Redesigning a minibinder against a GrpB family protein

The starting design is a 69-residue minibinder of three helices and a short tail, set against a GrpB family protein from Burkholderiales. Its first and third helices lie along a helix near the target's C-terminus, while its tail reaches between that helix and the neighboring loops and strands. All structures and binding effects here are inferred by computation, and none has been observed.

Target sequence: MPTLHEAADYQPLLRQKFEQVRHRLLARWPTARIEHIGASSLPGAVSKGDLDVLMLVAPKDLEAVRMVLVDDGYTEKTDTLRTSMLCMLEAHDHAVQLVAAGSRHERDFLTFRDRLRADPHRVAEYNALKRQHAGASDADYRAAKAAFIQLVLR

Starting binder: RRRRRRRSRRRRRSRRIRRLMRRIIRRISSSGADSRSEKRRRLQKLAKQFGLDDEKYYVLYLIAFNIRF

Structure prediction before any mutation:
Amino acid sequence: MPTLHEAADYQPLLRQKFEQVRHRLLARWPTARIEHIGASSLPGAVSKGDLDVLMLVAPKDLEAVRMVLVDDGYTEKTDTLRTSMLCMLEAHDHAVQLVAAGSRHERDFLTFRDRLRADPHRVAEYNALKRQHAGASDADYRAAKAAFIQLVLR
Amino acid sequence: RRRRRRRSRRRRRSRRIRRLMRRIIRRISSSGADSRSEKRRRLQKLAKQFGLDDEKYYVLYLIAFNIRF
Repeated sequence: MPTLHEAADYQPLLRQKFEQVRHRLLARWPTARIEHIGASSLPGAVSKGDLDVLMLVAPKDLEAVRMVLVDDGYTEKTDTLRTSMLCMLEAHDHAVQLVAAGSRHERDFLTFRDRLRADPHRVAEYNALKRQHAGASDADYRAAKAAFIQLVLR
Repeated sequence: RRRRRRRSRRRRRSRRIRRLMRRIIRRISSSGADSRSEKRRRLQKLAKQFGLDDEKYYVLYLIAFNIRF
């Protein structure tokens, strides 16, 4: 289990880095929507310190954008969810969730983030879940996470 | 008093759902070298076997395929 960092220790730097990534992506794709997601986008959330970026593009453009990102040095993940409307790509210091605008994936990512941003008690529950499963089996952690996500998204 | 009973019933139902999701995830994880299509079919079969509705199946699908929220 990677080390969990307190929000104050990691989030200010990641907010700055997010803006740098956002400006760079918008310079190339001015009509894209670029959103900060993941634990670093949730005030008070503990995390291993990853920066996650949601990049929303028209469905017809997703494959072309993916190919340009790969040419720019991103690596397409092969061990995360991949659909015709969702592709995760990694750089050395952040990940991009490349998602078709209007898709269920967009709704899932933004609903999860926005509901947690609006509910500090839910963030505290998510932190407790992560801390409680620091030594637990992967299946136990994933099941607890699935139940929590189902509760937040319903 | 009615609100207290409703909260207690929700907590019990949530624990049951969590245990069920854990059983399904363990079965899917233990099957080894399944293709993505086989894994999805197996997950759908198990969700149906355990009586999970479409919403709970969908969240299990996201987690089983390692969506990164």

Every swap is made in the binder and judged against the current lead, initially the starting design.

In the event of Phe69→Lys, affinity will probably fall sharply. The binder's terminal phenylalanine rests against target Asp108, Phe109, Phe112 and Ile149, a mostly hydrophobic pocket. The variant has no reliable pose, but a charged amine is plausibly a poor substitute for a ring here.

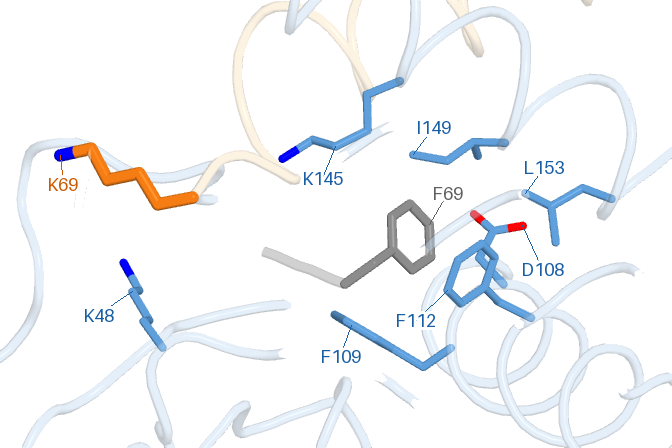
Phe69→Lys overlaid on the earlier pose near target Phe109, Phe112 and Ile149, with the old side chain gray, the new one orange and target residues blue. Each close-up shows one of several predicted models, with close polar atoms joined by dashes; some don't hold up in repeat predictions, and the text doesn't count them.

For Tyr58→Val, the computed outcome is strongly negative for binding. From the third helix, the tyrosine lies against target Arg104 and hydrogen-bonds to Asp108. Valine has neither that reach nor a hydroxyl, which may be why no convincing complex emerges.

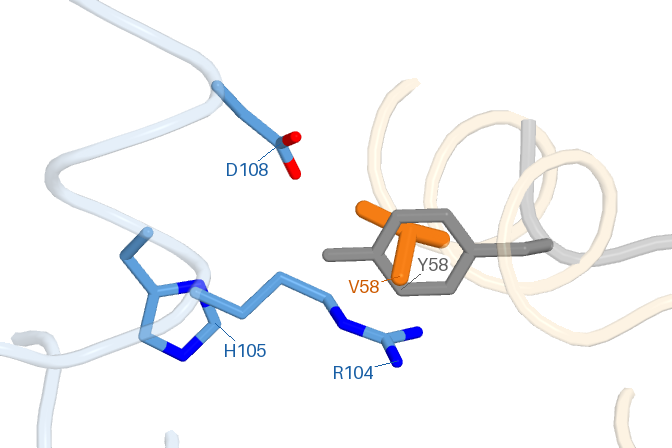
Tyr58→Val beside target Arg104, His105 and Asp108.

After Phe69→Tyr, predicted affinity is much lower, and the pose is uncertain. Only a hydroxyl has been added, so I suspect the pocket around target Phe109 and Phe112 cannot accommodate a polar group at the ring's tip.

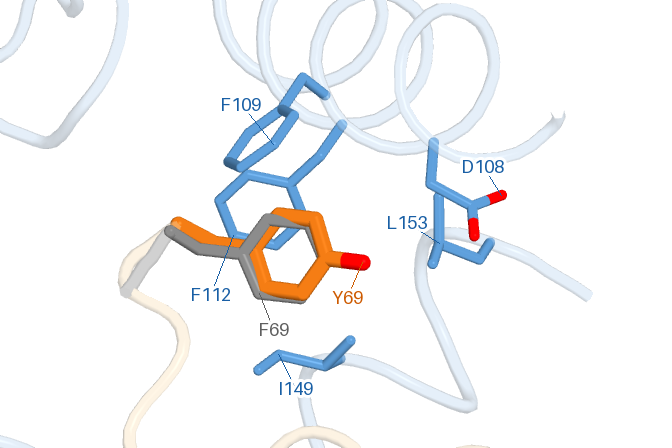
Phe69→Tyr with target Asp108, Phe109, Phe112 and Ile149.

Consider Ile67→Glu: expected affinity drops steeply. The isoleucine, in the tail, touches target Leu81 and Phe109. Burying a carboxylate between them would probably be costly, though there is no trustworthy pose to inspect.

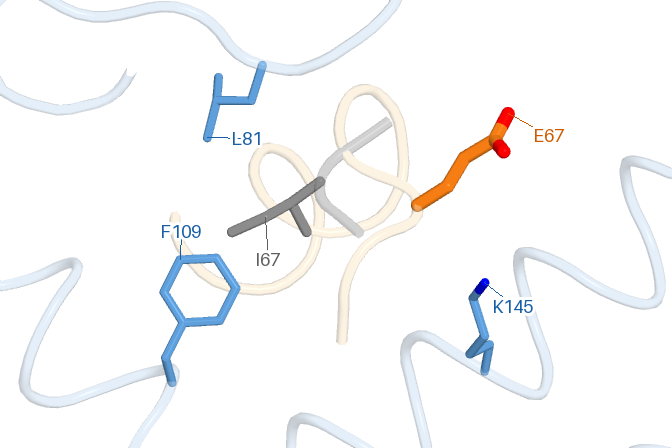
Ile67→Glu overlaid on the earlier pose near target Leu81 and Phe109.

With Phe69→Arg, affinity will probably decrease greatly. The binder again cannot be placed with confidence. Although arginine has a flat end and might pair with target Asp108, its charge seems ill suited to the rest of the pocket.

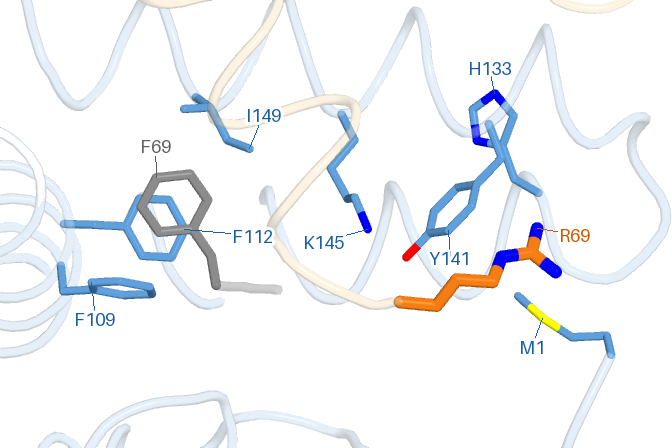
Phe69→Arg overlaid on the earlier pose near target Phe109, Phe112 and Ile149.

Tyr58→Phe computes as negative for binding. The hydrogen bond to target Asp108 goes, the binder shifts, and the ring leaves Arg104 for Gln150 and Leu153. Binder Arg36 gains a salt bridge to target Glu76, but the first helix loses some packing. Together with the valine result, this suggests that the ring helps and the hydroxyl holds it in place.

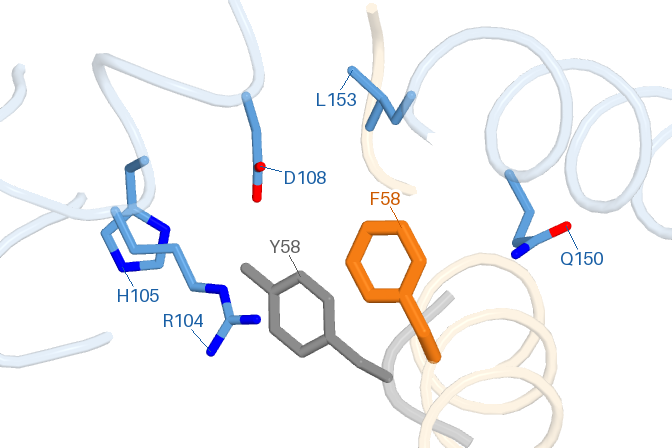
Tyr58→Phe with target Arg104, Asp108, Gln150 and Leu153.

After Phe69→Val, modelled affinity is far lower, with no dependable pose. Valine is hydrophobic but presumably too small to span target Phe109, Phe112 and Ile149.

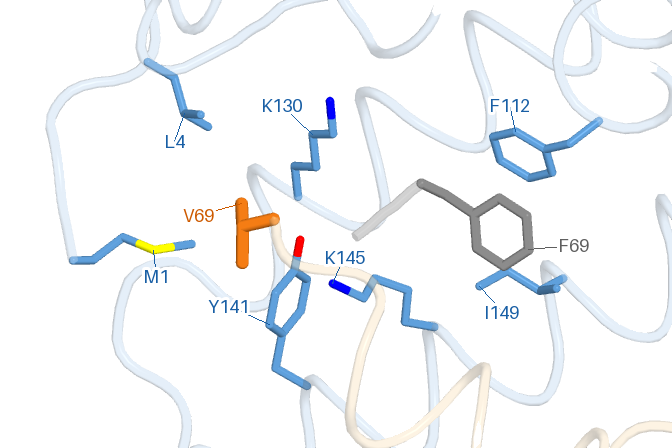
Phe69→Val overlaid on the earlier pose near target Phe112 and Ile149.

Take Phe69→Glu: predicted affinity is greatly reduced. The placement is doubtful, but an acid would remove the aromatic packing and could also repel target Asp108.

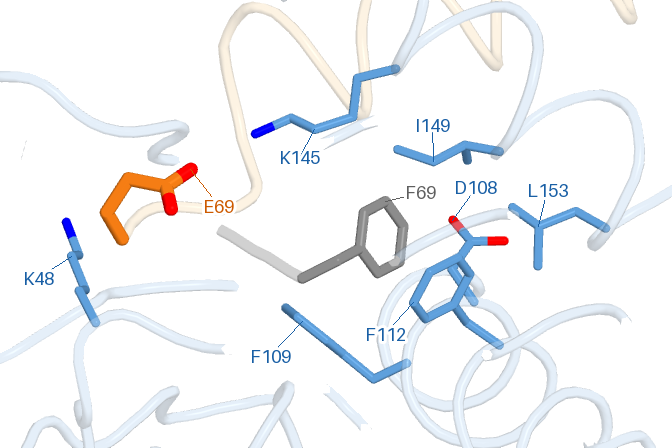
Phe69→Glu overlaid on the earlier pose near target Asp108, Phe109 and Phe112.

Given Arg68→Val, affinity will probably decline sharply. This tail arginine forms a salt bridge with target Asp50, touches Thr80 and Met88, and bonds through its backbone to Gln97, although Lys48 and Lys77 are close by. The variant yields no credible pose, perhaps because a branched, nonpolar side chain fits these largely polar surroundings badly.

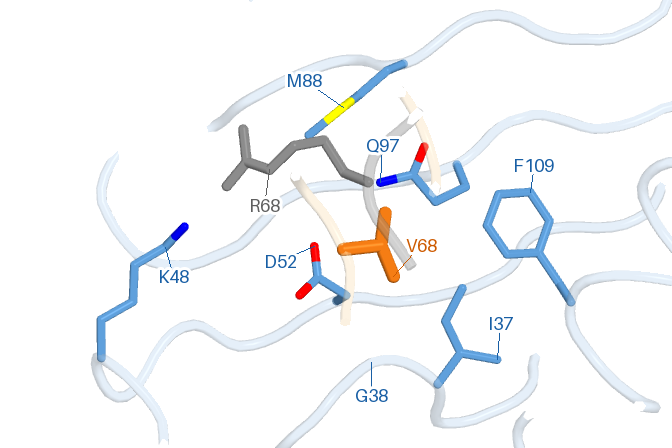
Arg68→Val with target Lys48, Asp52, Met88 and Gln97.

The computed outcome of Ser14→Tyr is positive for binding. The serine, in the first helix, has no lasting contact, whereas tyrosine reaches target Ala144, Ala147, Phe148 and Leu151. Covering that hydrophobic patch likely explains the gain, perhaps helped by a new salt bridge from binder Arg10 to target Glu125. This variant becomes the current lead.

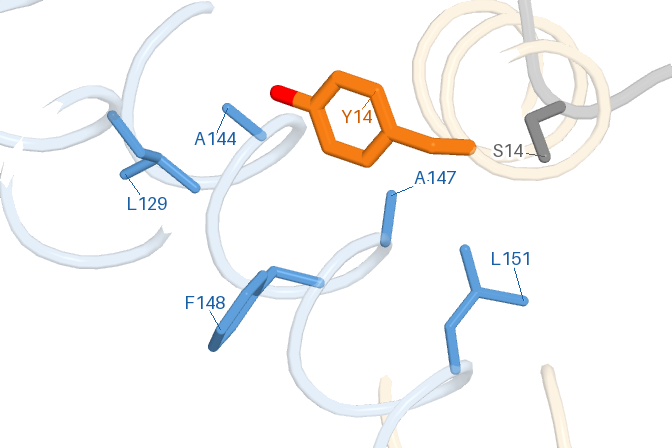
Ser14→Tyr with target Ala144, Ala147, Phe148 and Leu151.

After Arg68→Asn, predicted affinity is about the same. In the current lead the arginine pairs with target Asp50 and Asp52, while asparagine hydrogen-bonds to Lys145 instead. Polarity may therefore matter more here than charge, though valine was tried in a different background. Arginine stays.

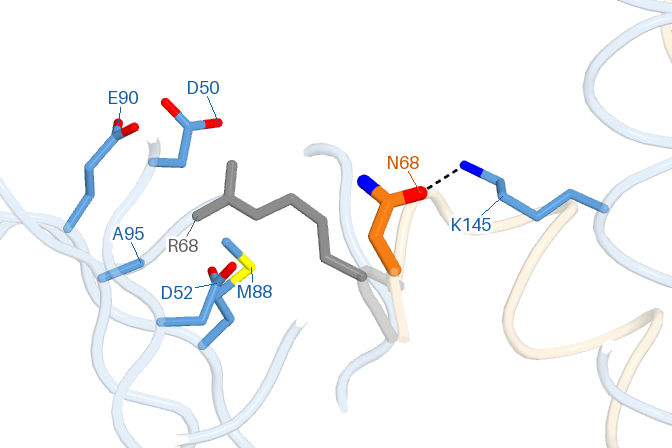
Arg68→Asn with target Asp50, Asp52 and Lys145.

Now consider Ile17→Leu, which raises expected affinity. Leucine keeps this first-helix position's contacts with target Ala147 and Leu151 and adds Gln150, while binder Tyr14 trades target Leu151 for Leu129. Its shape may fit better, and leucine also generally favors helices more than isoleucine does. The swap joins Tyr14 in the current lead.

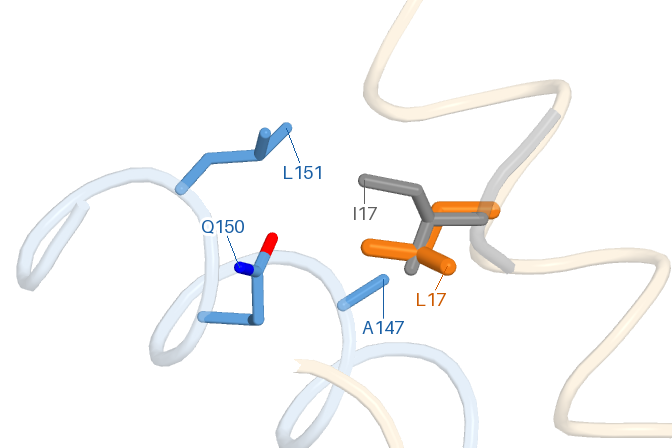
Ile17→Leu with target Ala147, Gln150 and Leu151.

In the event of Ile63→Val, affinity will probably stay put. The shorter side chain in the third helix lets go of target Ile149 but still meets Arg142 and Ala146, and the backbone bond to Arg142 survives. The missing methyl seems to matter little, and the lead is unchanged.

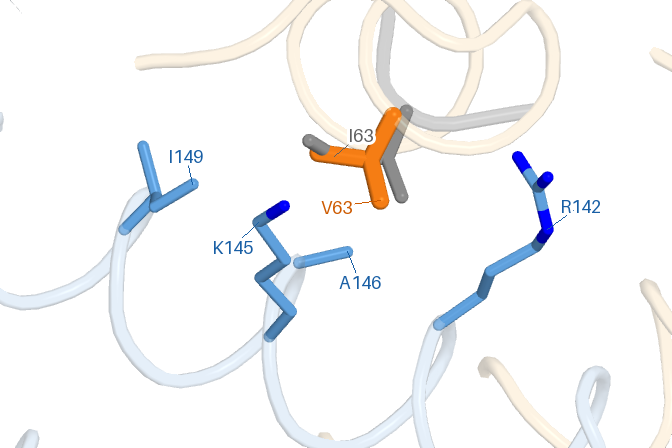
Ile63→Val with target Arg142, Ala146 and Ile149.

Asn66→Ile computes as strongly negative for binding. At the start of the tail, asparagine hydrogen-bonds to both the backbone of target Asp79 and to Arg142. Isoleucine only leans on Thr80 and Leu81, and the pose moves. The amide apparently makes a bridge that hydrophobic contact cannot replace.

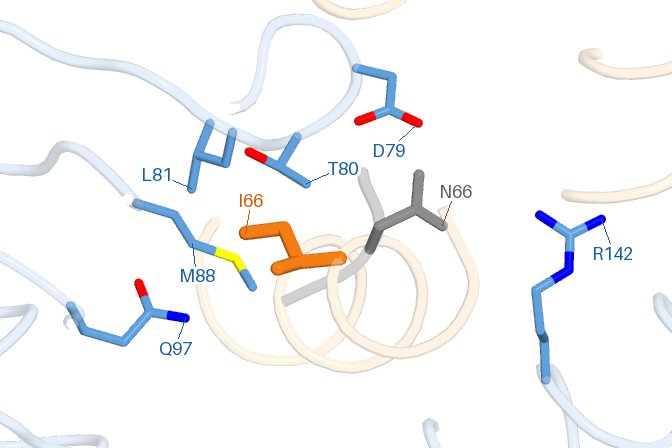
Asn66→Ile with target Asp79, Thr80, Leu81 and Arg142.

After Phe65→Leu, modelled affinity is lower. At the end of the third helix, leucine retains the backbone bond and packing with target Leu81 and adds Thr80, which binder Asn66 stops touching. These small changes do not clearly explain the loss.

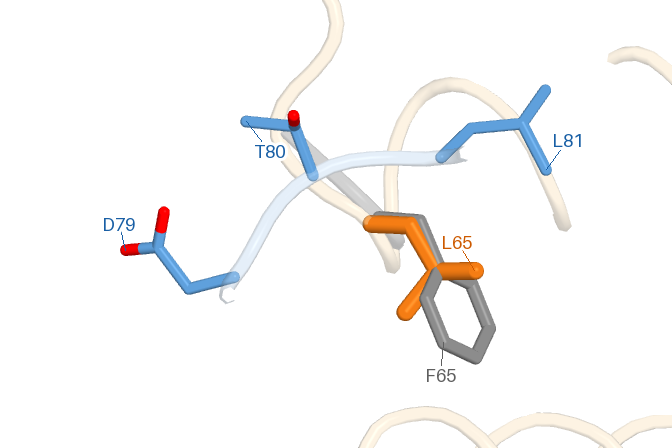
Phe65→Leu with target Asp79, Thr80 and Leu81.

Take Phe69→Trp: predicted affinity is neither raised nor lowered appreciably. Tryptophan keeps the packing with target Asp108, Phe109, Phe112 and Ile149, and the backbone hydrogen bond moves from Gly38 to Ala39. The pocket seems to accept a large, mostly nonpolar ring, but the lead keeps phenylalanine.

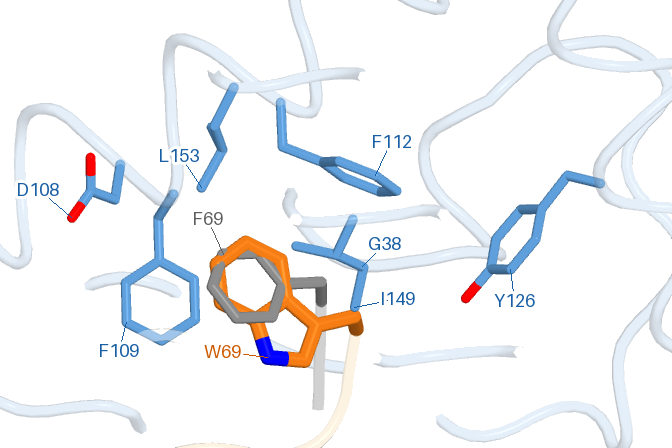
Phe69→Trp with target Gly38, Phe109, Phe112 and Ile149.

With Arg4→Ile and Ile67→Val together, affinity will probably increase greatly. Position 4, early in the first helix, has no persistent target contact before or after, and valine touches target Leu81 and Phe109 just as isoleucine does. A few contacts elsewhere disappear, including that of binder Phe69 with target Phe109. The contacts do not account for the gain, and neither swap can be credited alone. Both enter the current lead.

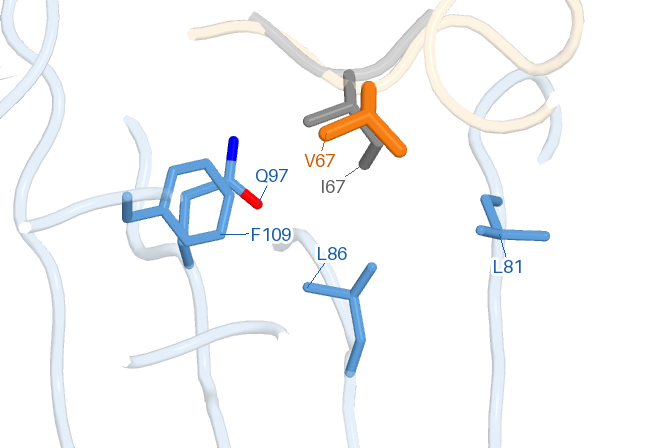
Ile67→Val with target Leu81, Leu86 and Phe109.

For Met21→Tyr, the computed outcome is flat. Both side chains reach from the first helix across target Ala143, Ala146 and Ala147. This alanine surface seems to tolerate a ring without rewarding it, so methionine remains.

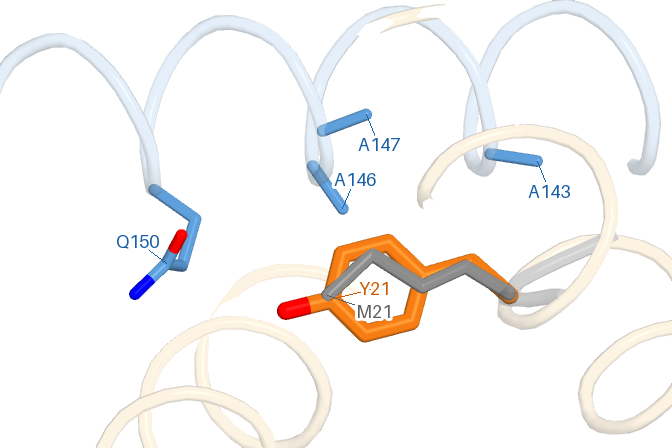
Met21→Tyr with target Ala143, Ala146 and Ala147.

After Glu55→Asn, expected affinity is lower. The glutamate, in the third helix, forms a salt bridge with target Arg104, which asparagine reduces to a hydrogen bond. The lost charge pairing is the likely cost, and the swap is dropped.

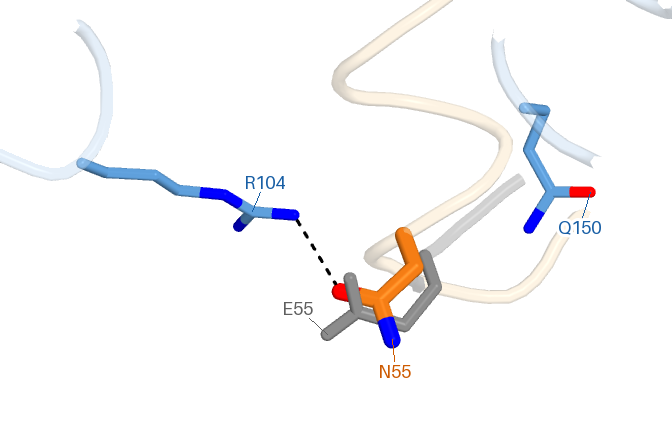
Glu55→Asn with target Arg104 and Gln150.

The best design overall carries Arg4→Ile, Ser14→Tyr, Ile17→Leu and Ile67→Val. It is predicted to bind far better than the start, with a confidently modelled interface.

Final binder: RRRIRRRSRRRRRYRRLRRLMRRIIRRISSSGADSRSEKRRRLQKLAKQFGLDDEKYYVLYLIAFNVRF

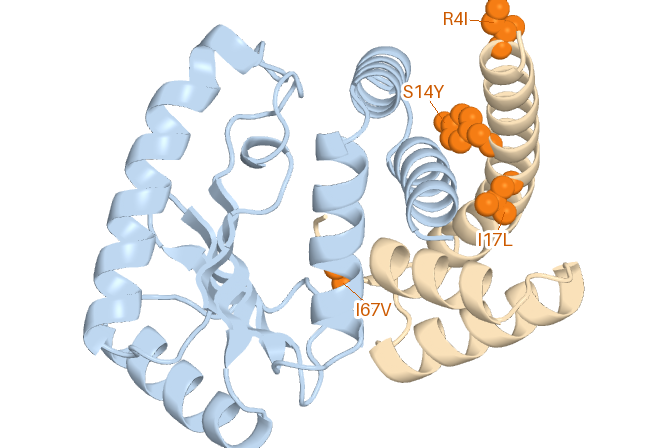
The final complex, with the target pale blue, the binder pale orange and the side chains that differ from the start as orange spheres.

Against this target, the predictions favor hydrophobic cover along the helix running from target Ala139 to Leu151. Tyrosine at binder position 14 and leucine at 17 improve that cover, while methionine or tyrosine serves at 21 and isoleucine or valine at 63. In the tail, they favor phenylalanine or tryptophan at 69 for the pocket by target Phe112 and Ile149. Near target Leu81, they prefer phenylalanine to leucine at 65 and an aliphatic residue at 67, where valine is supported only in combination with Ile4.

Around this core, the predictions favor polar partners: binder Asn66 between target Asp79 and Arg142, binder Glu55 and Tyr58 beside target Arg104, and arginine or asparagine at 68. They argue against charge, a small side chain or a ring hydroxyl at 69, an acid at 67, branched hydrophobic residues at 66 or 68, and removing the hydroxyl at 58 or the charge at 55.